Designing an antibody Fv against cyanobacterial OstA

How can an antibody grip a stretch of β-strands where small hydrophobic side chains lie among charged and polar ones? Covering a greasy surface sheds water favorably, but burying a polar group is costly unless it finds a partner. This is the problem posed by our site on the organic solvent tolerance protein OstA from Cyanobacteriota.

Target sequence: MPYGRFRFFATALAISCSAVAVATPTFPQQMGAQQNGNGQALSVRSDIQEADSKTGIVTARGNVVIVYPARQMQATATQAQYFSRERRIVLTGNAYVLQNGNSLRAETITYLVDEGRFIAVPNDNQQVESIYYITDQ

Starting Fv: VH: QITLKESGPTLVKPTQTLTLTCTFSGFSFSNDILQASWIRQPPGKALEWLASIWPGGNANYNPSLKSRLTVTKDTSKNQVVLTMTNMDPVDTATYYCARTKLLYFDYWGQGTLVTVSS VL: DIQMTQSPSSLSTSVGDRVTITCRASQDINRNLAWYQQKPGKAPKLLIYDSKKLQSGVASRFSGSGSGTDFTFTISSLQPEDVATYFCQQGLNMPWTFGQGTKLEIK

A model of the two together, with the target as the first chain:
């Protein structure tokens, strides 16, 4: 098996918004993005969203879709958590991230917001898969 | 009212480069959750996604066509431009631009048929 | 790439009938599935996203269901203006792929 094959690694943030009734289920600005003029807001769609103000953890569950325009990044997962004190985002359950043409698929993908860095962990006895498009290296 | 409109040549010879422009109306391509996409449909066949571009200028391309595609934007004109090199008769299709919101294409242009023939 | 396979490829039925179209993904896509309507000579129109959510302005006779790999699109009572080709699209992974379409006609 040739070892020259590789795929891209990139990270995303998650928070849910599903059929929020008439209310506006907007994500709190402490979620690592702000809606101030140049697209810093993080947009998340999911079935259920919970925010724990004591721990600073925001959890999105069920069919999570994330769009983070400031990083030109998008992601899908079964669940996502934003750990606001650590500025860390954890995507769990068939996580997929796409950024700058590069993609990353794993059971769990962690995004370190301040570093812009990804860590991917496979499911049992599986490997992480990523796709990198090498145009300018 | 939100509209997108494709413009450019309708007849291209093999090996030539196709350039198409998508012009938006009724919304700004500076919204924080939107992308613009190019999708084509050969006559009687399935839609094929070509590329998507963020307002910030980064683009994602269909890997099967990546070496032939370039998408750029001009936010001041509310425009996105597709360039596709080395056109071939199999590239004959209707080319659509579409607005992308949260991974789906919620508004489409009317499309422009591009015929590639000698 | 995730392949999307629709069934049937065409069907002909009567006004007022219930129409069911299926879409199968080659791998688990959760509920990242949209349905589009394309009338002859026109651009596609988004009807349903996230498998079952109705796009704003779309008639309530259209519905969707499913998760994982098997998805269903339903028209509860066919109307004359529903003559079109219907496509599914997966939104899980790049490249975003479409089903081959189901052509719907009225007898």
């Amino acid at each position: 098996m040739p070892y020259g094959r590789f795929r891209f690694f990139a990270t995303a943030l998650a928070i849910s918004c599903s059929a929020v009734a008439v209310a506006t289920p907007t994500f709190p600005q402490q979620m690592g993005a702000q809606q101030n003029g140049n697209g810093q807001a993080l947009s998340v769609r999911s079935d259920i969203q919970e925010a724990d103000s004591k721990t600073g953890i925001v959890t999105a569950r069920g069919n999570v879709v994330i769009v983070y325009p400031a990083r030109q990044m998008q992601a899908t997962a079964t669940q996502a958590q934003y750990f606001s004190r650590e500025r860390r985002i954890v995507l769990t359950g068939n996580a997929y991230v796409l950024q700058n043409g590069n993609s990353l698929r794993a059971e769990t993908i962690t995004y370190l917001v301040d570093e812009g860095r990804f860590i991917a962990v496979p499911n049992d006895n599986q490997q992480v898969e990523s796709i990198y498009y090498i145009t300018d290296q | 009212q939100i509209t997108l409109k494709e413009s450019g040549p309708t007849l291209v010879k093999p090996t030539q480069t196709l350039t198409l422009t998508c012009t938006f109306s009724g919304f700004s391509f500076s919204n924080d959750i939107l992308q613009a996409s190019w999708i084509r449909q050969p006559p009687g066949k399935a839609l094929e996604w070509l590329a998507s571009i963020w307002p910030g200028g980064n683009a994602n391309y269909n890997p099967s066509l990546k070496s032939r595609l370039t998408v750029t934007k001009d936010t001041s004109k509310n425009q996105v431009v597709l360039t596709m090199t080395n056109m071939d008769p199999v590239d004959t299709a209707t080319y659509y631009c579409a607005r992308t919101k949260l991974l789906y294409f919620d508004y489409w242009g009317q499309g422009t048929l591009v015929t590639v023939s000698s | 790439d995730i392949q999307m396979t629709q069934s049937p490829s065409s069907l002909s039925t009567s006004v007022g009938d219930r129409v069911t179209i299926t879409c199968r993904a080659s791998q688990d896509i959760n509920r990242n599935l949209a349905w589009y309507q394309q009338k002859p000579g026109k651009a596609p129109k988004l009807l349903i996203y996230d498998s079952k959510k109705l796009q704003s302005g779309v008639a309530s006779r259209f519905s969707g269901s499913g998760s994982g790999t098997d998805f269903t699109f339903t028209i509860s009572s066919l109307q004359p203006e529903d003559v079109a080709t219907y496509f599914c699209q997966q939104g899980l992974n790049m490249p975003w792929t479409f089903g081959q379409g189901t052509k719907l006609e009225i007898k």

All structures and binding effects here are computed, and none has been measured. Numbering runs sequentially along each chain and follows no antibody scheme. Binder residues carry the label VH or VL, and unlabelled residues are the target's.

1. What happens if we change VH lysine 101 to tyrosine and VH leucine 102 to phenylalanine, both in CDR-H3? Result: predicted affinity rises, and both mutations are carried forward. VH Leu102 lay against the target's Arg45 and Val67, and in a shifted pose the ring also reaches Ser43, Val44 and Val65. VH Tyr101 only grazes Arg45, while the lysine had no steady partner. Wider coverage of the strands may explain the gain, but this trial cannot divide the credit.

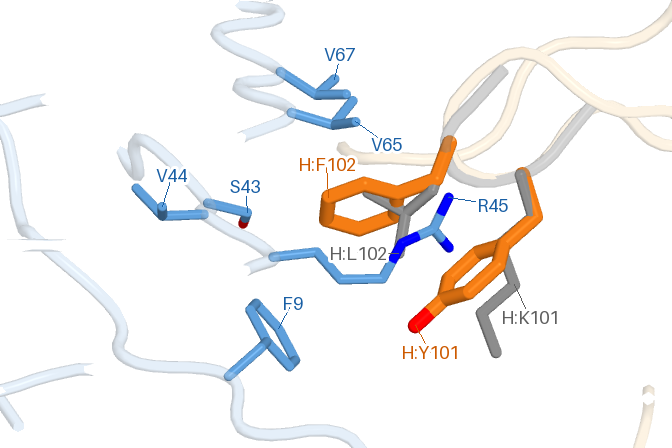
VH leucine 102 to phenylalanine and lysine 101 to tyrosine near Arg45, Val65 and Val67, with old side chains gray, new ones orange and target residues blue. Dashes in these pictures mark polar contacts in a single prediction; the text counts only contacts that most of the models share.

2. How about VL asparagine 32 to tyrosine in CDR-L1, with VL aspartate 50 to serine in CDR-L2? Result: the variant is far inferior by the score and is dropped. VL Asn32 rested against Thr76, while VL Asp50 formed a salt bridge with Arg45 and a hydrogen bond with Asn63. The variant cannot be placed reliably, so lost charge pairing and crowding by the tyrosine are only possibilities.

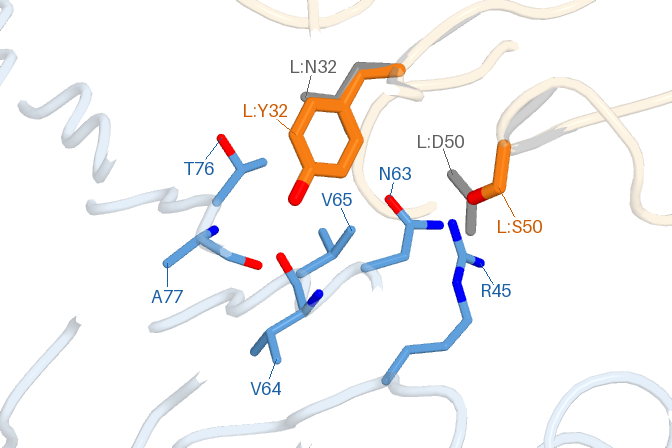
VL asparagine 32 to tyrosine and aspartate 50 to serine, overlaid on the earlier pose near Arg45, Asn63 and Thr76.

3. What follows from VH phenylalanine 102 to leucine, together with VL arginine 31 to asparagine in CDR-L1? Result: predicted binding is much weaker, and neither is kept. The pair removes both the broad ring contact and the salt bridge from VL Arg31 to Asp47. Either loss could matter, and no trustworthy pose emerges to show what replaces them.

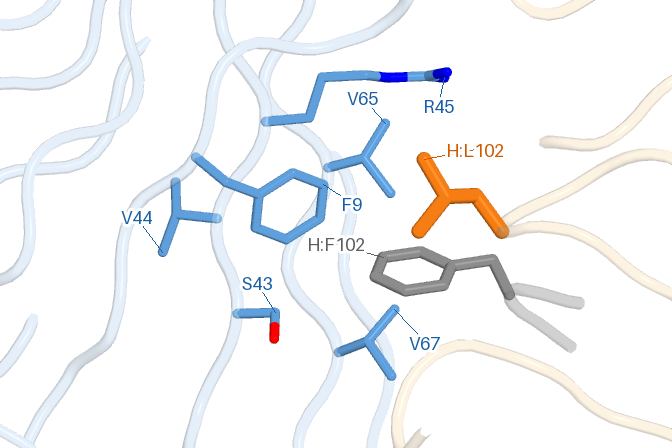
VH phenylalanine 102 to leucine beside Ser43, Arg45 and Val67.

4. Does it matter if we change VH aspartate 32 to asparagine in CDR-H1 and VH tyrosine 101 to phenylalanine? Result: predicted affinity falls sharply, so both are discarded. VH Asn32 still meets Pro69 and adds a hydrogen bond to Gln40. The pose moves, and VH Phe101 settles against Phe9. These contacts do not explain the loss, and the missing charge cannot be separated from the missing hydroxyl.

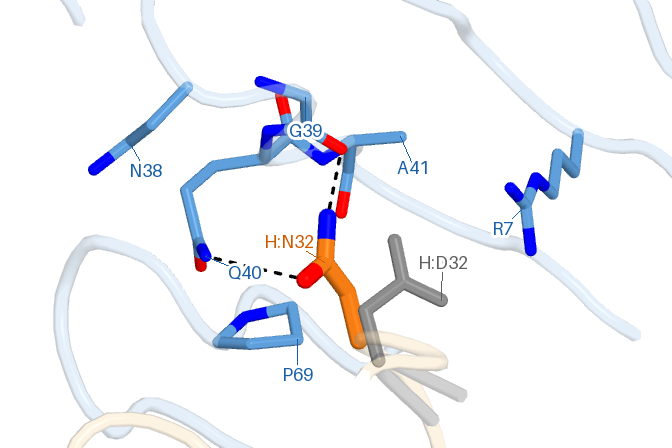
VH aspartate 32 to asparagine near Gln40 and Pro69.

5. What if VH phenylalanine 102 to leucine comes with VL leucine 92 to isoleucine in CDR-L3? Result: the pair is predicted to be tolerated, without a gain, and is not adopted. VH Leu102 gives up Ser43 and Val44, while VL Ile92 keeps the contact with Tyr96. New contacts elsewhere, including a hydrogen bond from the VL Asp28 backbone to Asn94, may offset the losses.

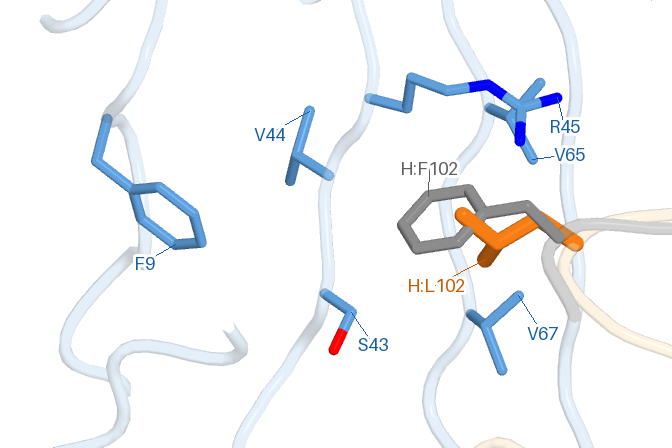
VH phenylalanine 102 to leucine against Ser43, Val44, Arg45 and Val65.

6. What does VH isoleucine 33 to alanine do in CDR-H1? Result: predicted binding is about unchanged, and the best design so far stands. The isoleucine only brushed Ser43, Val67 and Pro69, and alanine still brushes the first two. A side chain so lightly engaged probably has little to lose by shrinking.

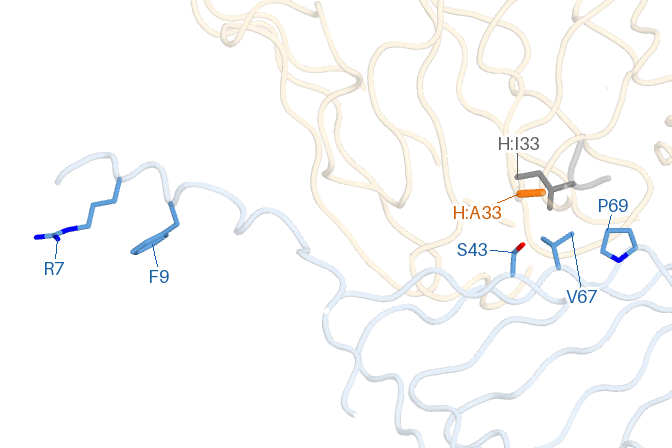
VH isoleucine 33 to alanine near Ser43, Val67 and Pro69.

7. How does the design respond to VH aspartate 32 to leucine plus VH leucine 103 to phenylalanine in CDR-H3? Result: the combination is predicted to be damaging and is set aside. VH Leu32 adds Gly39 to its Pro69 contact, and VH Phe103 adds Thr76 to Val65 and Gln74. However, the binder shifts, and VH Phe102 loses Val44 and its backbone hydrogen bond to Arg45. The local gains may come at a neighbor's expense.

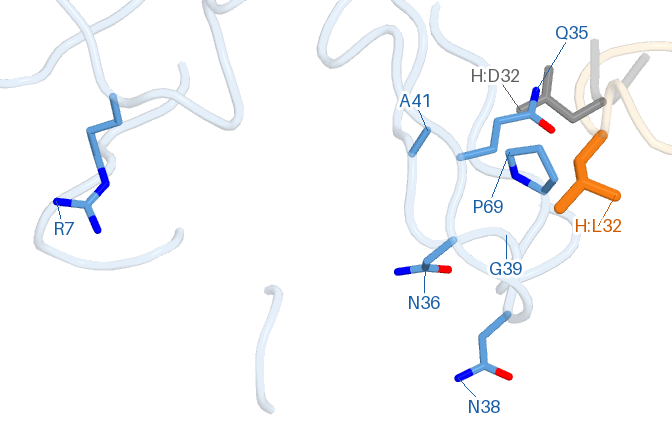
VH aspartate 32 to leucine beside Gly39 and Pro69.

8. And VH phenylalanine 102 to leucine on its own? Result: predicted affinity falls, so phenylalanine stays. Leucine holds Arg45, Val65 and Val67 in an altered pose but no longer reaches Ser43 or Val44. With the mutation isolated, we can infer that the broad ring suits this surface better, and that the second mutation in trial 5 may have compensated.

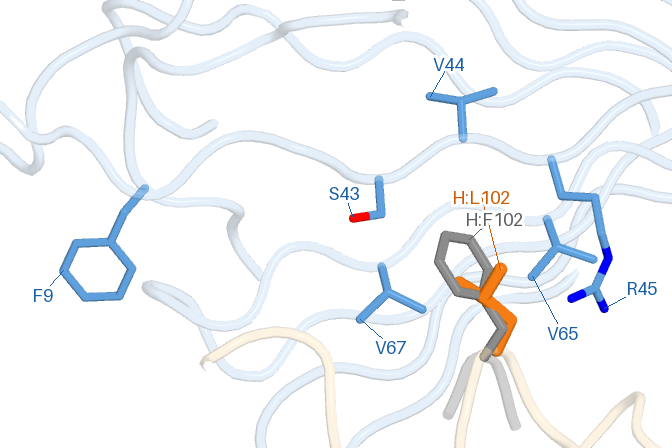
VH phenylalanine 102 to leucine among Ser43, Val44, Arg45, Val65 and Val67.

9. What would you expect from VH tyrosine 104 to glutamate in CDR-H3? Result: the mutation is predicted to be advantageous and joins the best design so far. Tyrosine scarcely met Arg45, whereas glutamate forms a salt bridge with it. Pairing that positive charge apparently outweighs the contacts lost elsewhere, including the backbone hydrogen bond from VH Phe102 to the same arginine.

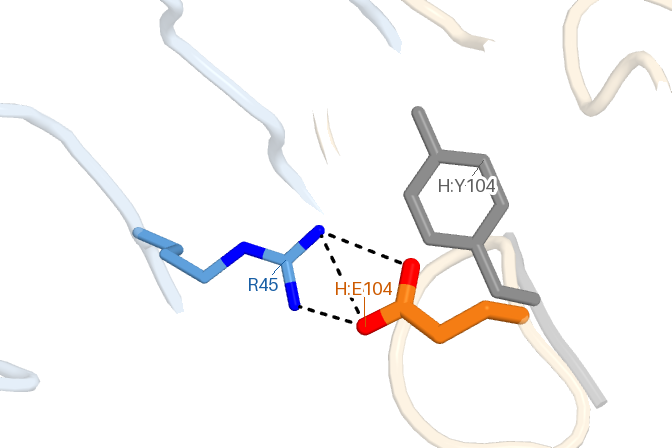
VH tyrosine 104 to glutamate beside Arg45.

10. Where does VL asparagine 32 to threonine take us? Result: predicted binding is stronger, and threonine is carried forward. The asparagine had come to hydrogen-bond with Thr76, and threonine sits against that residue without the bond. The pose adjusts, and the VL Leu92 backbone gains a hydrogen bond to Gln74. The compact, branched side chain may let the neighboring loops seat better.

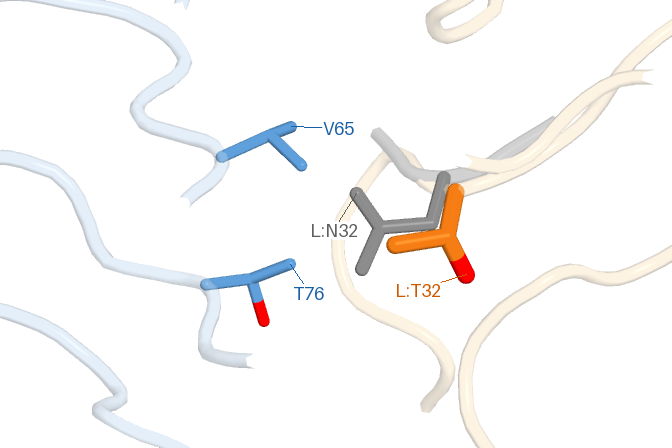
VL asparagine 32 to threonine near Val65 and Thr76.

11. What is the effect of VH phenylalanine 102 to arginine? Result: predicted affinity falls steeply, and the mutation is rejected. Arginine hydrogen-bonds to Ser43, but it loses Val44 and Val65 and brings a positive charge close to Arg45. Repulsion and poorer hydrophobic coverage probably cost far more than the hydrogen bond returns.

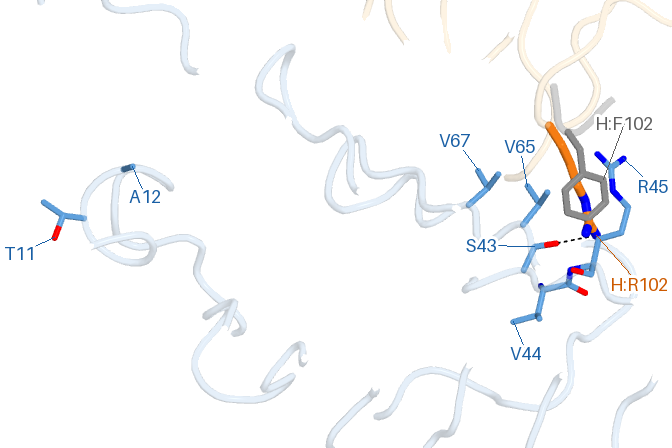
VH phenylalanine 102 to arginine near Ser43, Arg45 and Val67.

12. How does VL leucine 92 to valine fare? Result: it is about level by the score, and leucine remains. Valine still leans on Tyr96, although the backbone hydrogen bond to Gln74 disappears. As the pose changes, VL Asp28 loses its bonds to Arg105, while VH gains contacts with Pro69, Gly101 and Tyr133. The exchanges seem to balance.

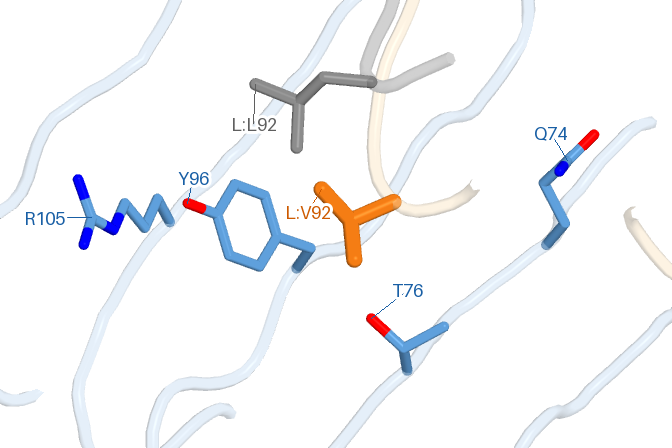
VL leucine 92 to valine near Gln74, Tyr96 and Arg105.

13. With VH Glu104 and VL Thr32 in place, what does VH phenylalanine 102 to leucine do? Result: predicted binding is weaker, and the ring is retained. As in trial 8, the pose moves and the contacts with Ser43 and Val44 vanish. The two adopted mutations do not appear to replace the ring's reach.

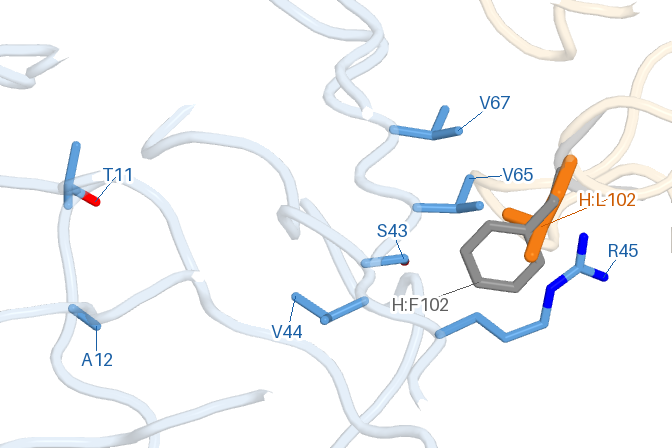
VH phenylalanine 102 to leucine facing Ser43, Val44, Arg45 and Val67.

14. What comes of VH leucine 103 to glycine with VH glutamate 104 to serine? Result: the pair is predicted to be severely damaging and is not kept. It removes the side chain that touched Val65 and a salt bridge to Arg45, and glycine may also loosen the loop. With no dependable pose and two mutations at once, the cause stays uncertain.

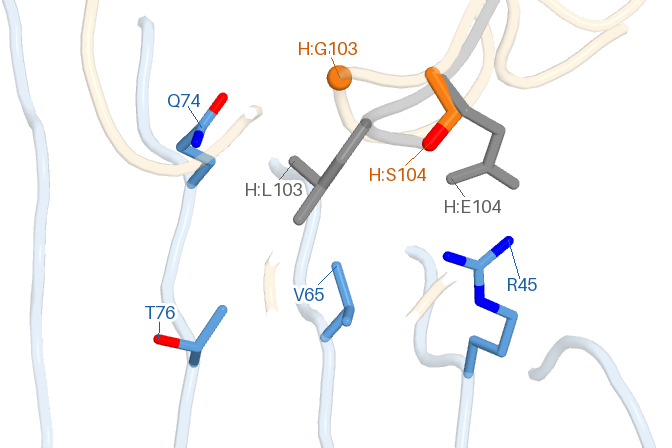
VH leucine 103 to glycine and glutamate 104 to serine, overlaid on the earlier pose near Arg45 and Val65.

15. Does VH isoleucine 33 to valine make a difference? Result: predicted affinity holds about steady, and isoleucine stays. The isoleucine now lies against Ser43, which the shorter valine only skims. A shifted pose adds contacts elsewhere with Pro69, Tyr96 and Leu98. As with alanine, side-chain size here seems to matter little.

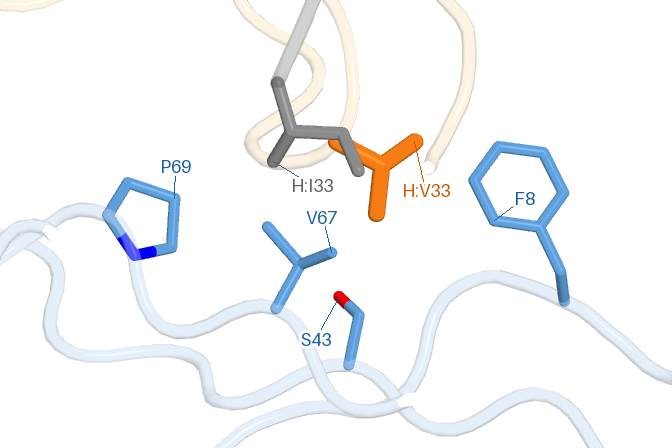
VH isoleucine 33 to valine near Ser43, Val67 and Pro69.

The best design overall comes from trial 10 and is far superior to the start by the score, with a confidently predicted interface. It carries VH lysine 101 to tyrosine, VH leucine 102 to phenylalanine, VH tyrosine 104 to glutamate and VL asparagine 32 to threonine.

Final Fv: VH: QITLKESGPTLVKPTQTLTLTCTFSGFSFSNDILQASWIRQPPGKALEWLASIWPGGNANYNPSLKSRLTVTKDTSKNQVVLTMTNMDPVDTATYYCARTYFLEFDYWGQGTLVTVSS VL: DIQMTQSPSSLSTSVGDRVTITCRASQDINRTLAWYQQKPGKAPKLLIYDSKKLQSGVASRFSGSGSGTDFTFTISSLQPEDVATYFCQQGLNMPWTFGQGTKLEIK

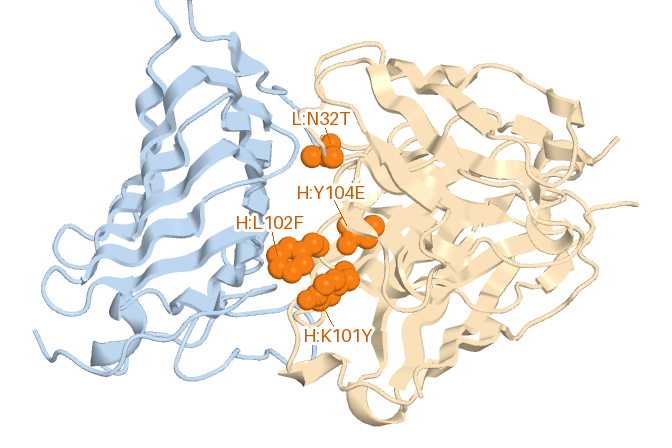
The final complex, with the target pale blue, the binder pale orange and side chains that differ from the start as orange spheres.

So what does this target want from a binder? The predictions favor phenylalanine at VH 102, spanning Ser43, Val44, Arg45, Val65 and Val67. They favor glutamate at VH 104, which joins VL Asp50 in pairing with Arg45, and a compact threonine at VL 32 against Thr76. Around these, VH Trp54 covers Val67 and Pro69, VH Leu103 meets Val65, and VL Asp28 and VL Lys53 pair with Arg105 and Asp47, although none of these supporting residues is tested alone. VH 33 and VL 92 accept smaller aliphatic side chains.

The predictions argue against arginine at VH 102 and, in most settings, leucine. Paired mutations also suggest caution about removing charges at VL 31, VL 50, VH 32 or VH 104, or greatly changing the bulk at VL 32 or VH 103, though the blame there cannot be assigned to single positions.